Interviewer: An aspartate sits in a loop of this target, just ahead of a valine-rich strand, and several binder residues gather around it. The protein is a bacterial dinitrogenase iron-molybdenum cofactor biosynthesis domain-containing protein, or possibly one domain of it.

The target's sequence is MKIAVATTDKITVNEHFGRTENFSIFVITSDGPVKVEEVGVEPLSTGNKNHPFDKERFQSIAEALKGCERVYVTKIGERPAAELKKIGIEPVVSQGEISSIGPEI

The binder is a nanobody, starting as QVQLQESGGGLVQPGGSLRLSCIASGRTFSIYMMGWFRQVPGKERTFVSGIQWEGGKTYYVNSVKGRFTISRDRAKNTVYLQMNSLKPEDTAVYYCAAQEPFGAFSYWGQGTQVTVSS

In silico complex, binder last:
């Protein structure tokens, strides 16, 4: 199982989906998570809540998360969460150590 | 930098065994983990197994656990993958890879073909 984590320190889930510039990609094994990739992205959000949902930026982020079953973030907006679910990616709102992420939500 | 060279691939029948080897050279003191990935044509490369260089902790994906055994010989800068009870779905190009601390796998070998077919 492949998962993505919004992280700036690469050891905790510590970033919002819309603001993150990076995802760390892990394979979840019964022996623990193994980091396999780091992917830089343009943030979905510019911080201006009056901007409409940016389909092009979302598509770019979705391509970067291709093959992931879940994405771990500290926060995510309703529209991006719905769009992720449409493409088979479950958003998980969480914070804390990446090392404690397991096969179950 | 780190250079990786695989060997040991080949053609085997279902239920057969192969042992892959990967020799690391260059700045091998910077290695945190070595591992194996595999790739089927038209699909992305996927993690198979890894071993921490210093501590020796091993990692396996569920599809190979119990059949494959990863090991290392630090004196020879070599990692091994013993593959037993091979199945047709194990057919792939197998790549050795190495990871620095806090990084992703960034060093790769050229790959060795494993074919499991009657």
């Amino acid at each position: 199982m492949k998962i993505a984590v919004a992280t700036t320190d690469k050891i905790t889930v510590n970033e919002h989906f819309g603001r993150t510039e990076n995802f760390s990609i892990f394979v979840i094994t019964s022996d623990g998570p193994v980091k396999v990739e780091e992917v830089g992205v343009e943030p979905l959000s510019t911080g201006n809540k009056n901007h409409p949902f940016d389909k092009e930026r979302f598509q770019s982020i979705a391509e970067a998360l291709k093959g992931c079953e879940r994405v771990y973030v500290t926060k995510i907006g309703e529209r991006p969460a719905a769009e992720l679910k449409k493409i088979g990616i479950e958003p998980v709102v969480s914070q804390g150590e990446i090392s404690s992420i397991g096969p179950e939500i | 930098q780190v250079q990786l060279q695989e060997s040991g691939g080949g053609l085997v029948q279902p239920g057969g065994s192969l042992r892959l080897s990967c020799i690391a050279s260059g700045r091998t003191f910077s290695i945190y983990m070595m591992g194996w990935f595999r790739q089927v044509p038209g699909k992305e490369r996927t993690f198979v197994s890894g071993i921490q260089w210093e501590g020796g902790k091993t990692y396996y994906v569920n599809s190979v656990k119990g059949r494959f055994t990863i090991s290392r010989d630090r004196a020879k800068n070599t990692v091994y993958l013993q593959m037993n009870s091979l199945k047709p779905e194990d057919t792939a190009v197998y790549y050795c890879a190495a990871q620095e601390p806090f990084g992703a796998f960034s060093y790769w070998g050229q790959g060795t073909q494993v074919t499991v077919s009657s």

How do they meet?

Designer: Every structure and every effect on binding here comes from computation, not measurement. The aspartate is the target's D31. With each chain numbered sequentially, the binder's K65 forms a salt bridge with it, K57 and Y60 hydrogen-bond to it, and Y59 rests against it. Along the target's strand, the binder's F37, F47 and F105 cover V34 and V36, while Q99 and F102 hydrogen-bond to K35. The binder's E44 also pairs with the target's K2.

Interviewer: What does G103E, in the binder's CDR3, do?

Designer: It is predicted to be helpful. Glycine only grazes the target's K35, whereas glutamate reaches the target's K10 and forms a salt bridge. That pairing of opposite charges probably explains the gain, and this design becomes the current lead.

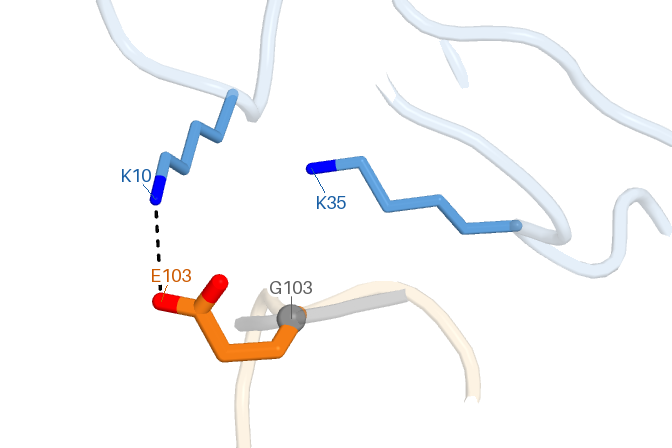
G103E near the target's K10 and K35, with the old side chain gray, the new one orange and target residues blue, as in every close-up. The close-ups each come from a single predicted structure, whose polar contacts are dashed; only those that persist from model to model count as bonds in the text.

Interviewer: How about Q52N in CDR2, together with E103G?

Designer: The pair is predicted to be harmful. Neither residue at binder position 52 makes lasting contact with the target. Returning to glycine at 103 removes the bridge to the target's K10, the likelier cause, so E103 stays.

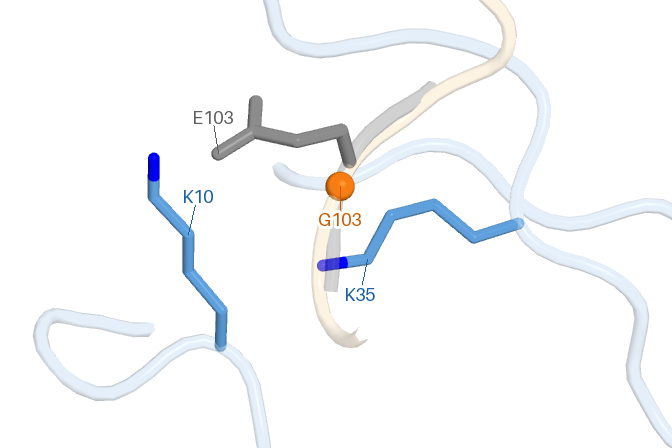
E103G beside the target's K10 and K35.

Interviewer: And T58Y with Y59R, both in CDR2?

Designer: These are predicted to be very harmful, leaving no reliable placement for the binder. In the current lead, T58 skims the target's D31, and Y59 lies across D31, G32 and V34. A flexible, charged arginine may replace that ring poorly, but the bulk added at 58 could also be responsible.

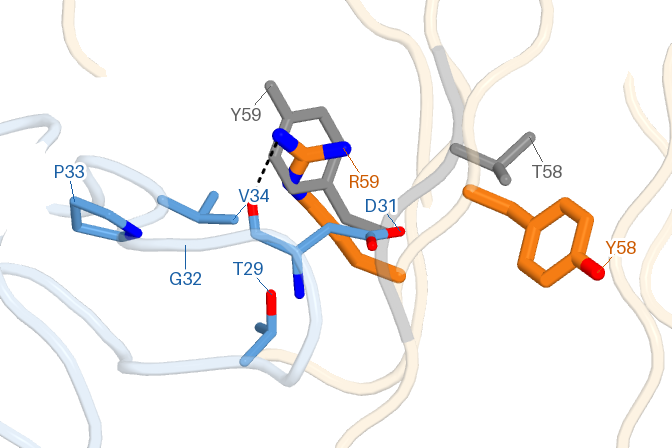
Y59R and T58Y by the target's D31, G32 and V34.

Interviewer: What happens with Y59F in CDR2 and F102L in CDR3?

Designer: Together they are predicted to be helpful, and both enter the current lead. F59 covers the same target residues as tyrosine did, without the hydroxyl. L102 keeps the backbone hydrogen bond to the target's K35 and the contact with I11, and now also leans against K10. The branched leucine may fit there better, though this design cannot separate the two mutations. The gain comes despite the binder's E44 losing its salt bridge to K2.

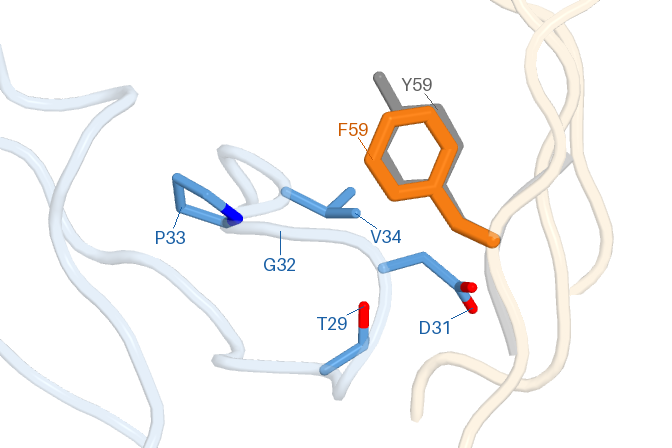
Y59F over the target's D31, G32 and V34.

Interviewer: Suppose the binder takes F59S alone?

Designer: That is predicted to be harmful. Serine only brushes the target's T29, D31 and V34, where phenylalanine sits snugly against D31, G32 and V34. The loop seems to need a broad surface laid over it, which a small polar side chain cannot supply.

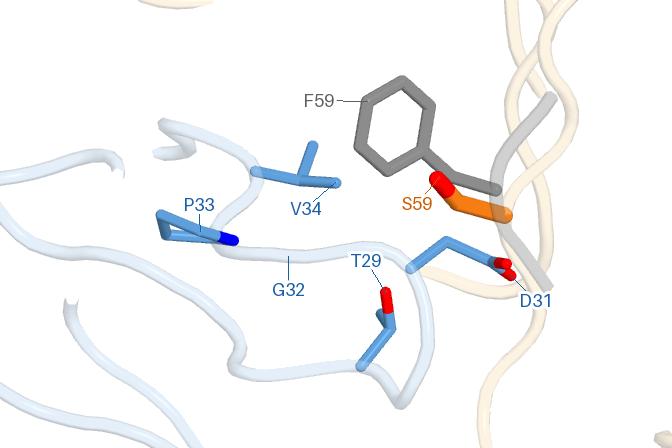
F59S near the target's T29, D31 and V34.

Interviewer: What about Q99F and L102S, both in CDR3?

Designer: The combination is predicted to be strongly harmful. Phenylalanine lacks the amide with which Q99 hydrogen-bonds to the backbone of the target's K35, and it makes only glancing contacts. S102 loses both its own bond to K35 and the contact with I11, hardly reaching K10. The binder's E103 also lets go of K10, and its F105 no longer rests on V34, so the disturbance spreads through CDR3.

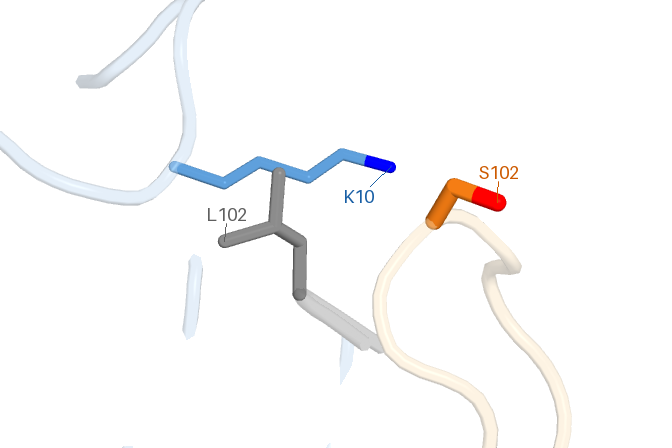
L102S by the target's K10, with the old binder laid onto the new pose.

Interviewer: And L102P combined with F105Y, also in CDR3?

Designer: This too is predicted to be very harmful. Proline keeps the backbone bond to the target's K35 but gives up K10 and I11. Y105 sits only loosely along the strand, perhaps because its hydroxyl suits the valines poorly. The binder's A104 gains contact with K35, but E103 loses its salt bridge and F59 slips off G32. Either mutation could drive this.

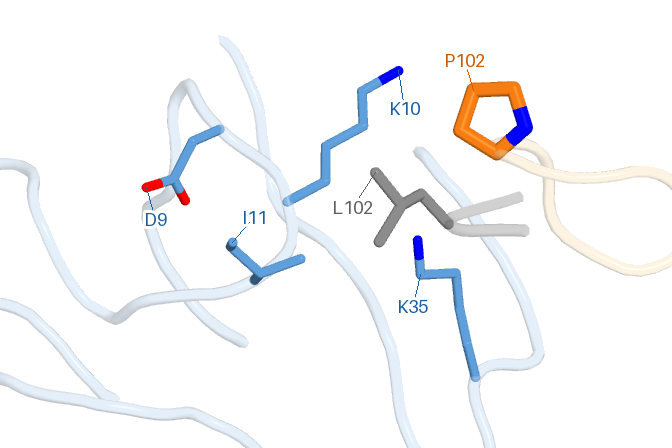
L102P among the target's D9, K10, I11 and K35.

Interviewer: How does Q99F fare alongside T58Q?

Designer: The pair is predicted to be severely harmful, and the binder's position becomes uncertain. There are no trustworthy new contacts to read. Phenylalanine cannot make the Q99 bond to the target's K35, which is one plausible cause, but a longer side chain at 58, beside D31, is another.

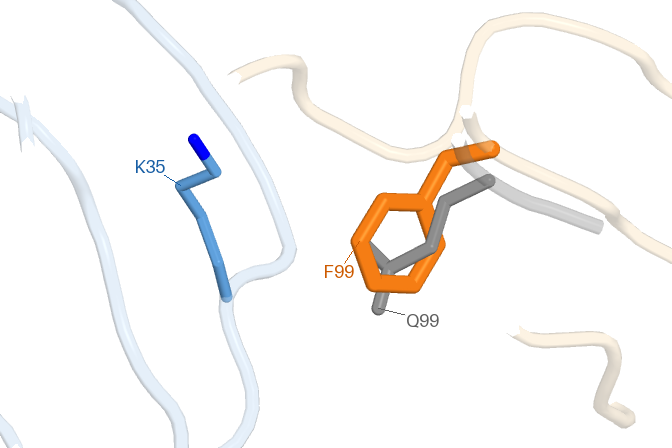
Q99F next to the target's K35.

Interviewer: What if F59L accompanies F105Y?

Designer: They are predicted to be highly harmful, again without a dependable model of the complex. Both original phenylalanines touch the target's V34. Changing them together may loosen the hold on that valine, even though leucine is still hydrophobic and tyrosine still aromatic.

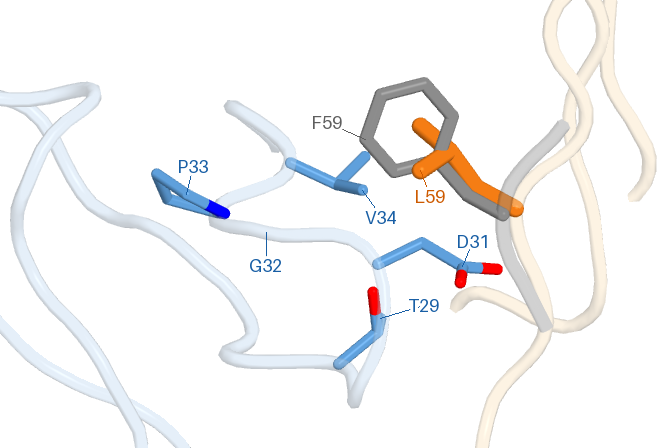
F59L beside the target's D31, G32 and V34.

Interviewer: What comes of F59Y with L102G?

Designer: That design is predicted to be harmful. Tyrosine retains the ring's contacts with the target's D31, G32 and V34. Glycine retains the backbone bond to K35 but has no side chain to offer K10 and I11, so I suspect position 102. The binder's E44 regains K2 and its A104 meets K35, without making up the difference.

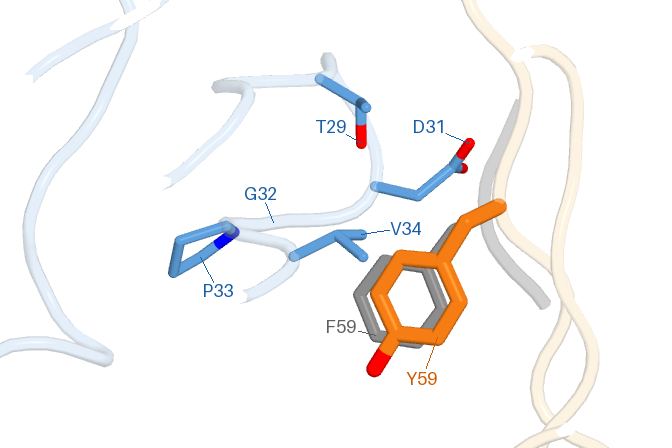
F59Y against the target's D31, G32 and V34.

Interviewer: And F59Y with P101L, in CDR3?

Designer: This is predicted to be harmless, scoring about level with the current lead, which stays. Binder position 101 has no persistent target contact with either residue, and the ring at 59 covers the same patch. The hydroxyl seems to matter little, which suggests that L102 supplied the earlier gain from Y59F and F102L.

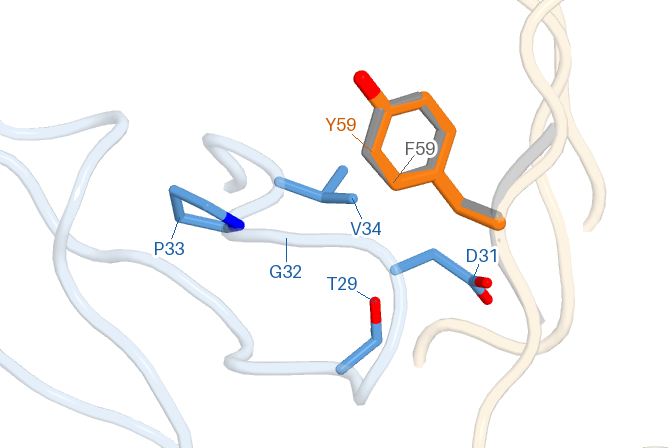
F59Y and the target's loop from T29 to V34.

Interviewer: What do F59G and the CDR3 mutation A104G do?

Designer: Their effect is predicted to be harmful. G59 leaves the target's loop nearly uncovered, and G104 only skims the strand where alanine rests on V36 and E37. The binder's F105 shifts from V34 to V36, gaining a backbone hydrogen bond there, but K65 loses its bridge to D31 and L102 leaves I11. Removing both side chains appears to let the interface slide.

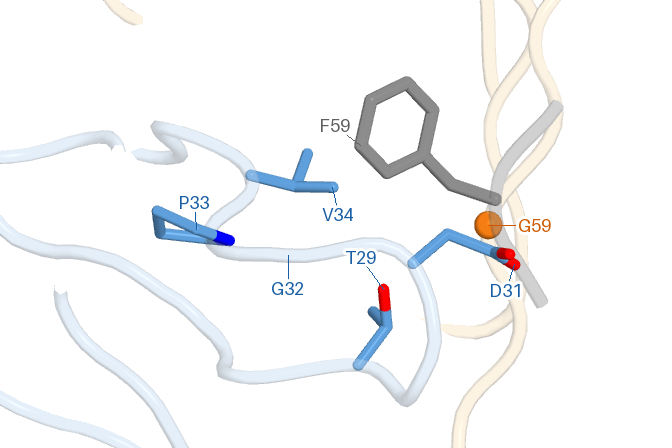
F59G near the target's T29 and D31.

Interviewer: How about Q99E with E103G?

Designer: Moving the negative charge this way is predicted to be harmful. The bridge to the target's K10 disappears, and E99 forms no replacement with K35. Glutamate also cannot ordinarily donate a hydrogen bond to a backbone carbonyl, which may explain why the Q99 bond is lost. The binder's L102 loses I11 as well.

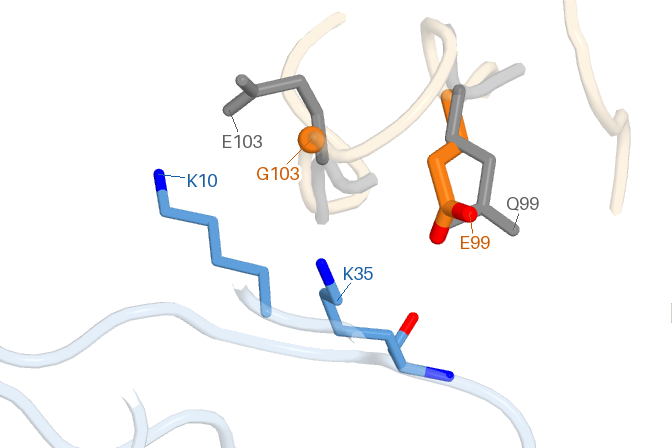
E103G and Q99E with the target's K10 and K35.

Interviewer: And L102G by itself?

Designer: Alone, it is predicted to be harmful. The backbone bond to the target's K35 survives, and the binder again gains the E44 bridge to K2 and the A104 contact with K35. The fit against K10 and I11 is gone, however. With the mutation isolated, this is good evidence that the leucine side chain contributes.

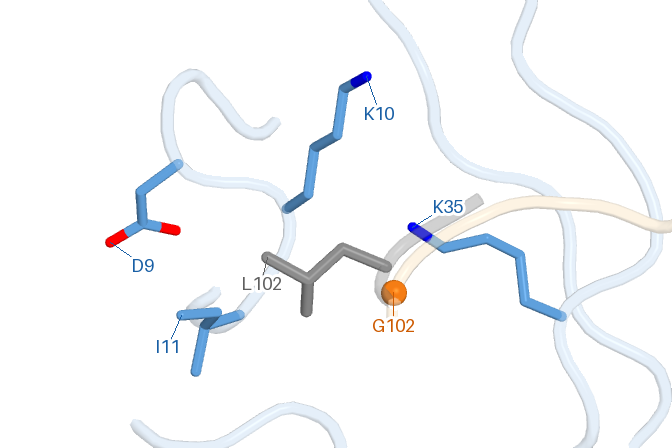
L102G by the target's D9, K10, I11 and K35.

Interviewer: What about F59D and F105M?

Designer: They are predicted to be very harmful, and no convincing binding arrangement emerges. Aspartate would put a negative charge near the target's D31, while methionine would replace a flat ring on V34 with a flexible chain. Both are reasonable suspects, but neither is established.

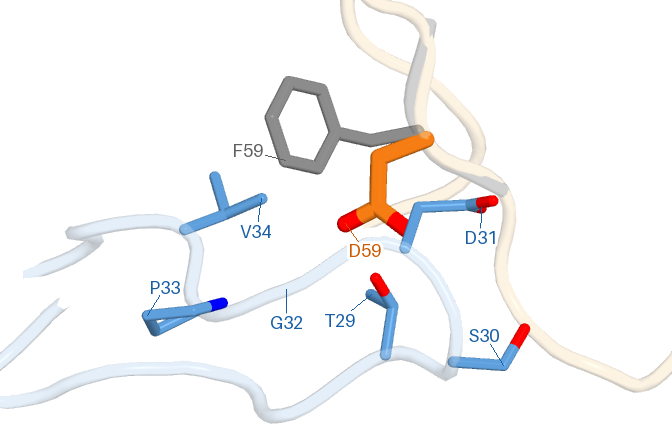
F59D near the target's S30, D31 and V34, with the variant laid onto the earlier design's pose.

Interviewer: What follows from F59H with E103P?

Designer: The result is predicted to be strongly harmful. Histidine gains a hydrogen bond to the target's T29 and still lies against D31 and V34, though no longer G32. Proline abandons K10 and may bend CDR3, since the binder's L102 leaves I11 and its A104 meets K35. The new hydrogen bond does not rescue the pair.

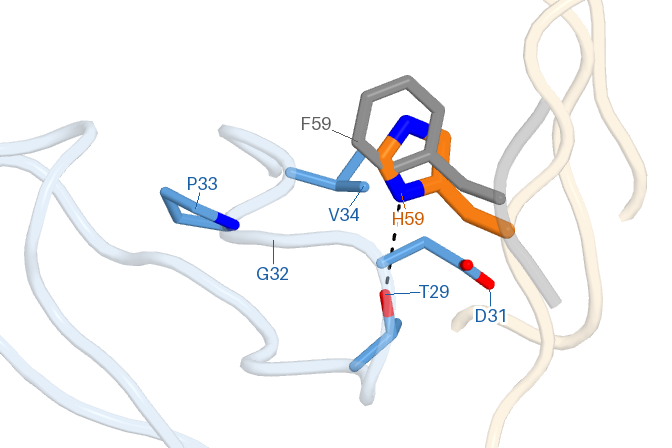
F59H beside the target's T29, D31 and V34.

Interviewer: And K57N, in CDR2?

Designer: It is predicted to be harmless, with no clear gain, so the current lead keeps lysine. K57 hydrogen-bonds to the backbone of the target's D31, while asparagine makes no lasting contact. That bond seems dispensable, perhaps because an exposed lysine is about as well satisfied by water.

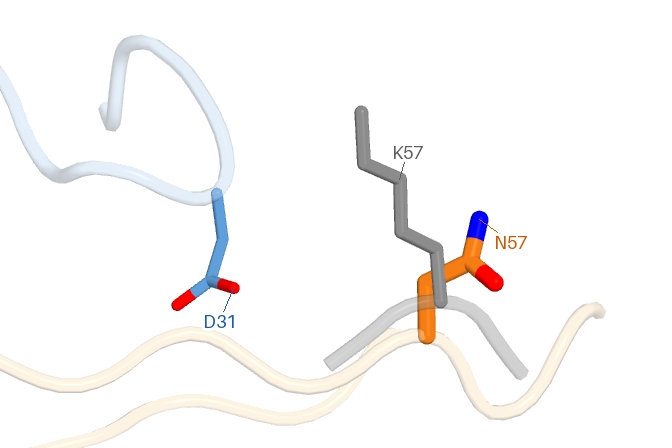
K57N near the target's D31.

Interviewer: What about the binder's M34V, in CDR1, with A104V?

Designer: These are predicted to be helpful, and both join the current lead. Binder position 34 makes no sustained target contact before or after. V104 keeps alanine's contacts with the target's V36 and E37 and extends to E38. Fuller coverage of the strand is the likelier explanation, although an internal effect of M34V remains possible.

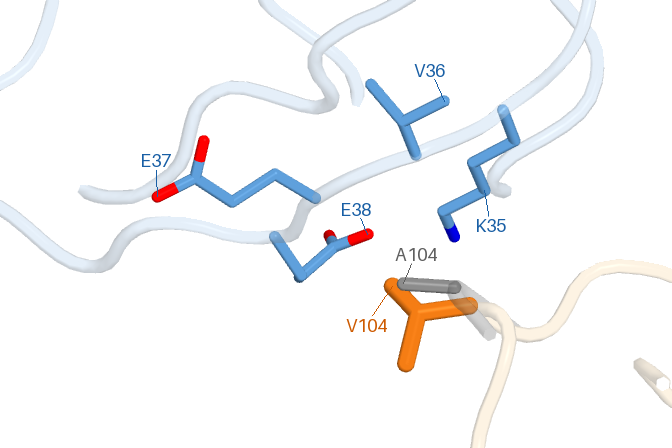
A104V along the target's K35, V36, E37 and E38.

Interviewer: How do T58D and F105Q fare?

Designer: They are predicted to be severely harmful, with the binder's placement left unresolved. D58 could repel the target's nearby D31, and Q105 would offer a polar amide where a ring covers V34. Their shares cannot be separated, and neither is kept.

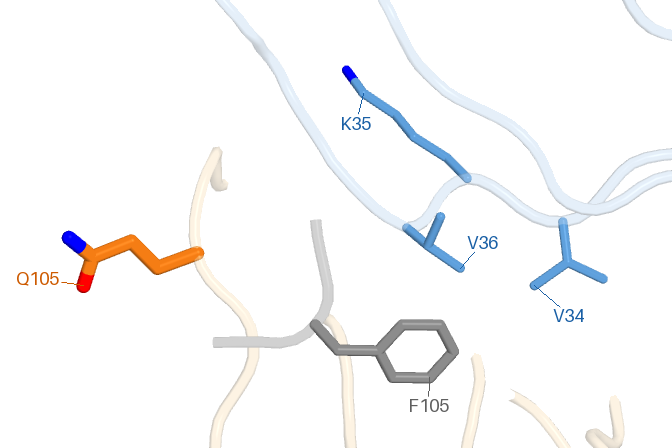
F105Q by the target's V34, K35 and V36, with the variant laid onto the earlier design's pose.

Interviewer: Which design comes out best overall?

Designer: The one carrying M34V, Y59F, F102L, G103E and A104V. It is predicted to bind far better than the start, with a confidently modelled interface.

Its sequence is QVQLQESGGGLVQPGGSLRLSCIASGRTFSIYMVGWFRQVPGKERTFVSGIQWEGGKTFYVNSVKGRFTISRDRAKNTVYLQMNSLKPEDTAVYYCAAQEPLEVFSYWGQGTQVTVSS

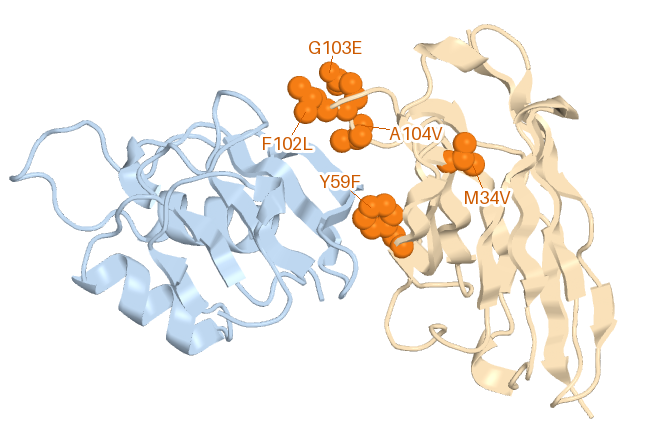
The final complex, with the target pale blue, the binder pale orange and side chains that differ from the start as orange spheres.

Interviewer: So what does this target want from a binder?

Designer: The predictions favor an aromatic ring at binder position 59, phenylalanine or tyrosine, across the target's D31, G32 and V34. In CDR3, they favor leucine at 102 against K10 and I11, glutamate at 103 to pair with K10, and probably valine at 104 along V36 to E38. The best design also keeps Q99 bonded to the backbone of K35 and F105 on V34. Its framework supplies F37 and F47 against the target's valines, with Y60 and K65 holding D31, though these are never varied.

The predictions disfavor shrinking 59 or 102 and removing the charge at 103. Every design that changes T58, Q99 or F105 also does worse, but always with a second mutation, so those cautions are less certain. The K57 hydrogen bond and the E44 salt bridge appear expendable, and count for less in these models than close side-chain fit and the charge pair with the target's K10.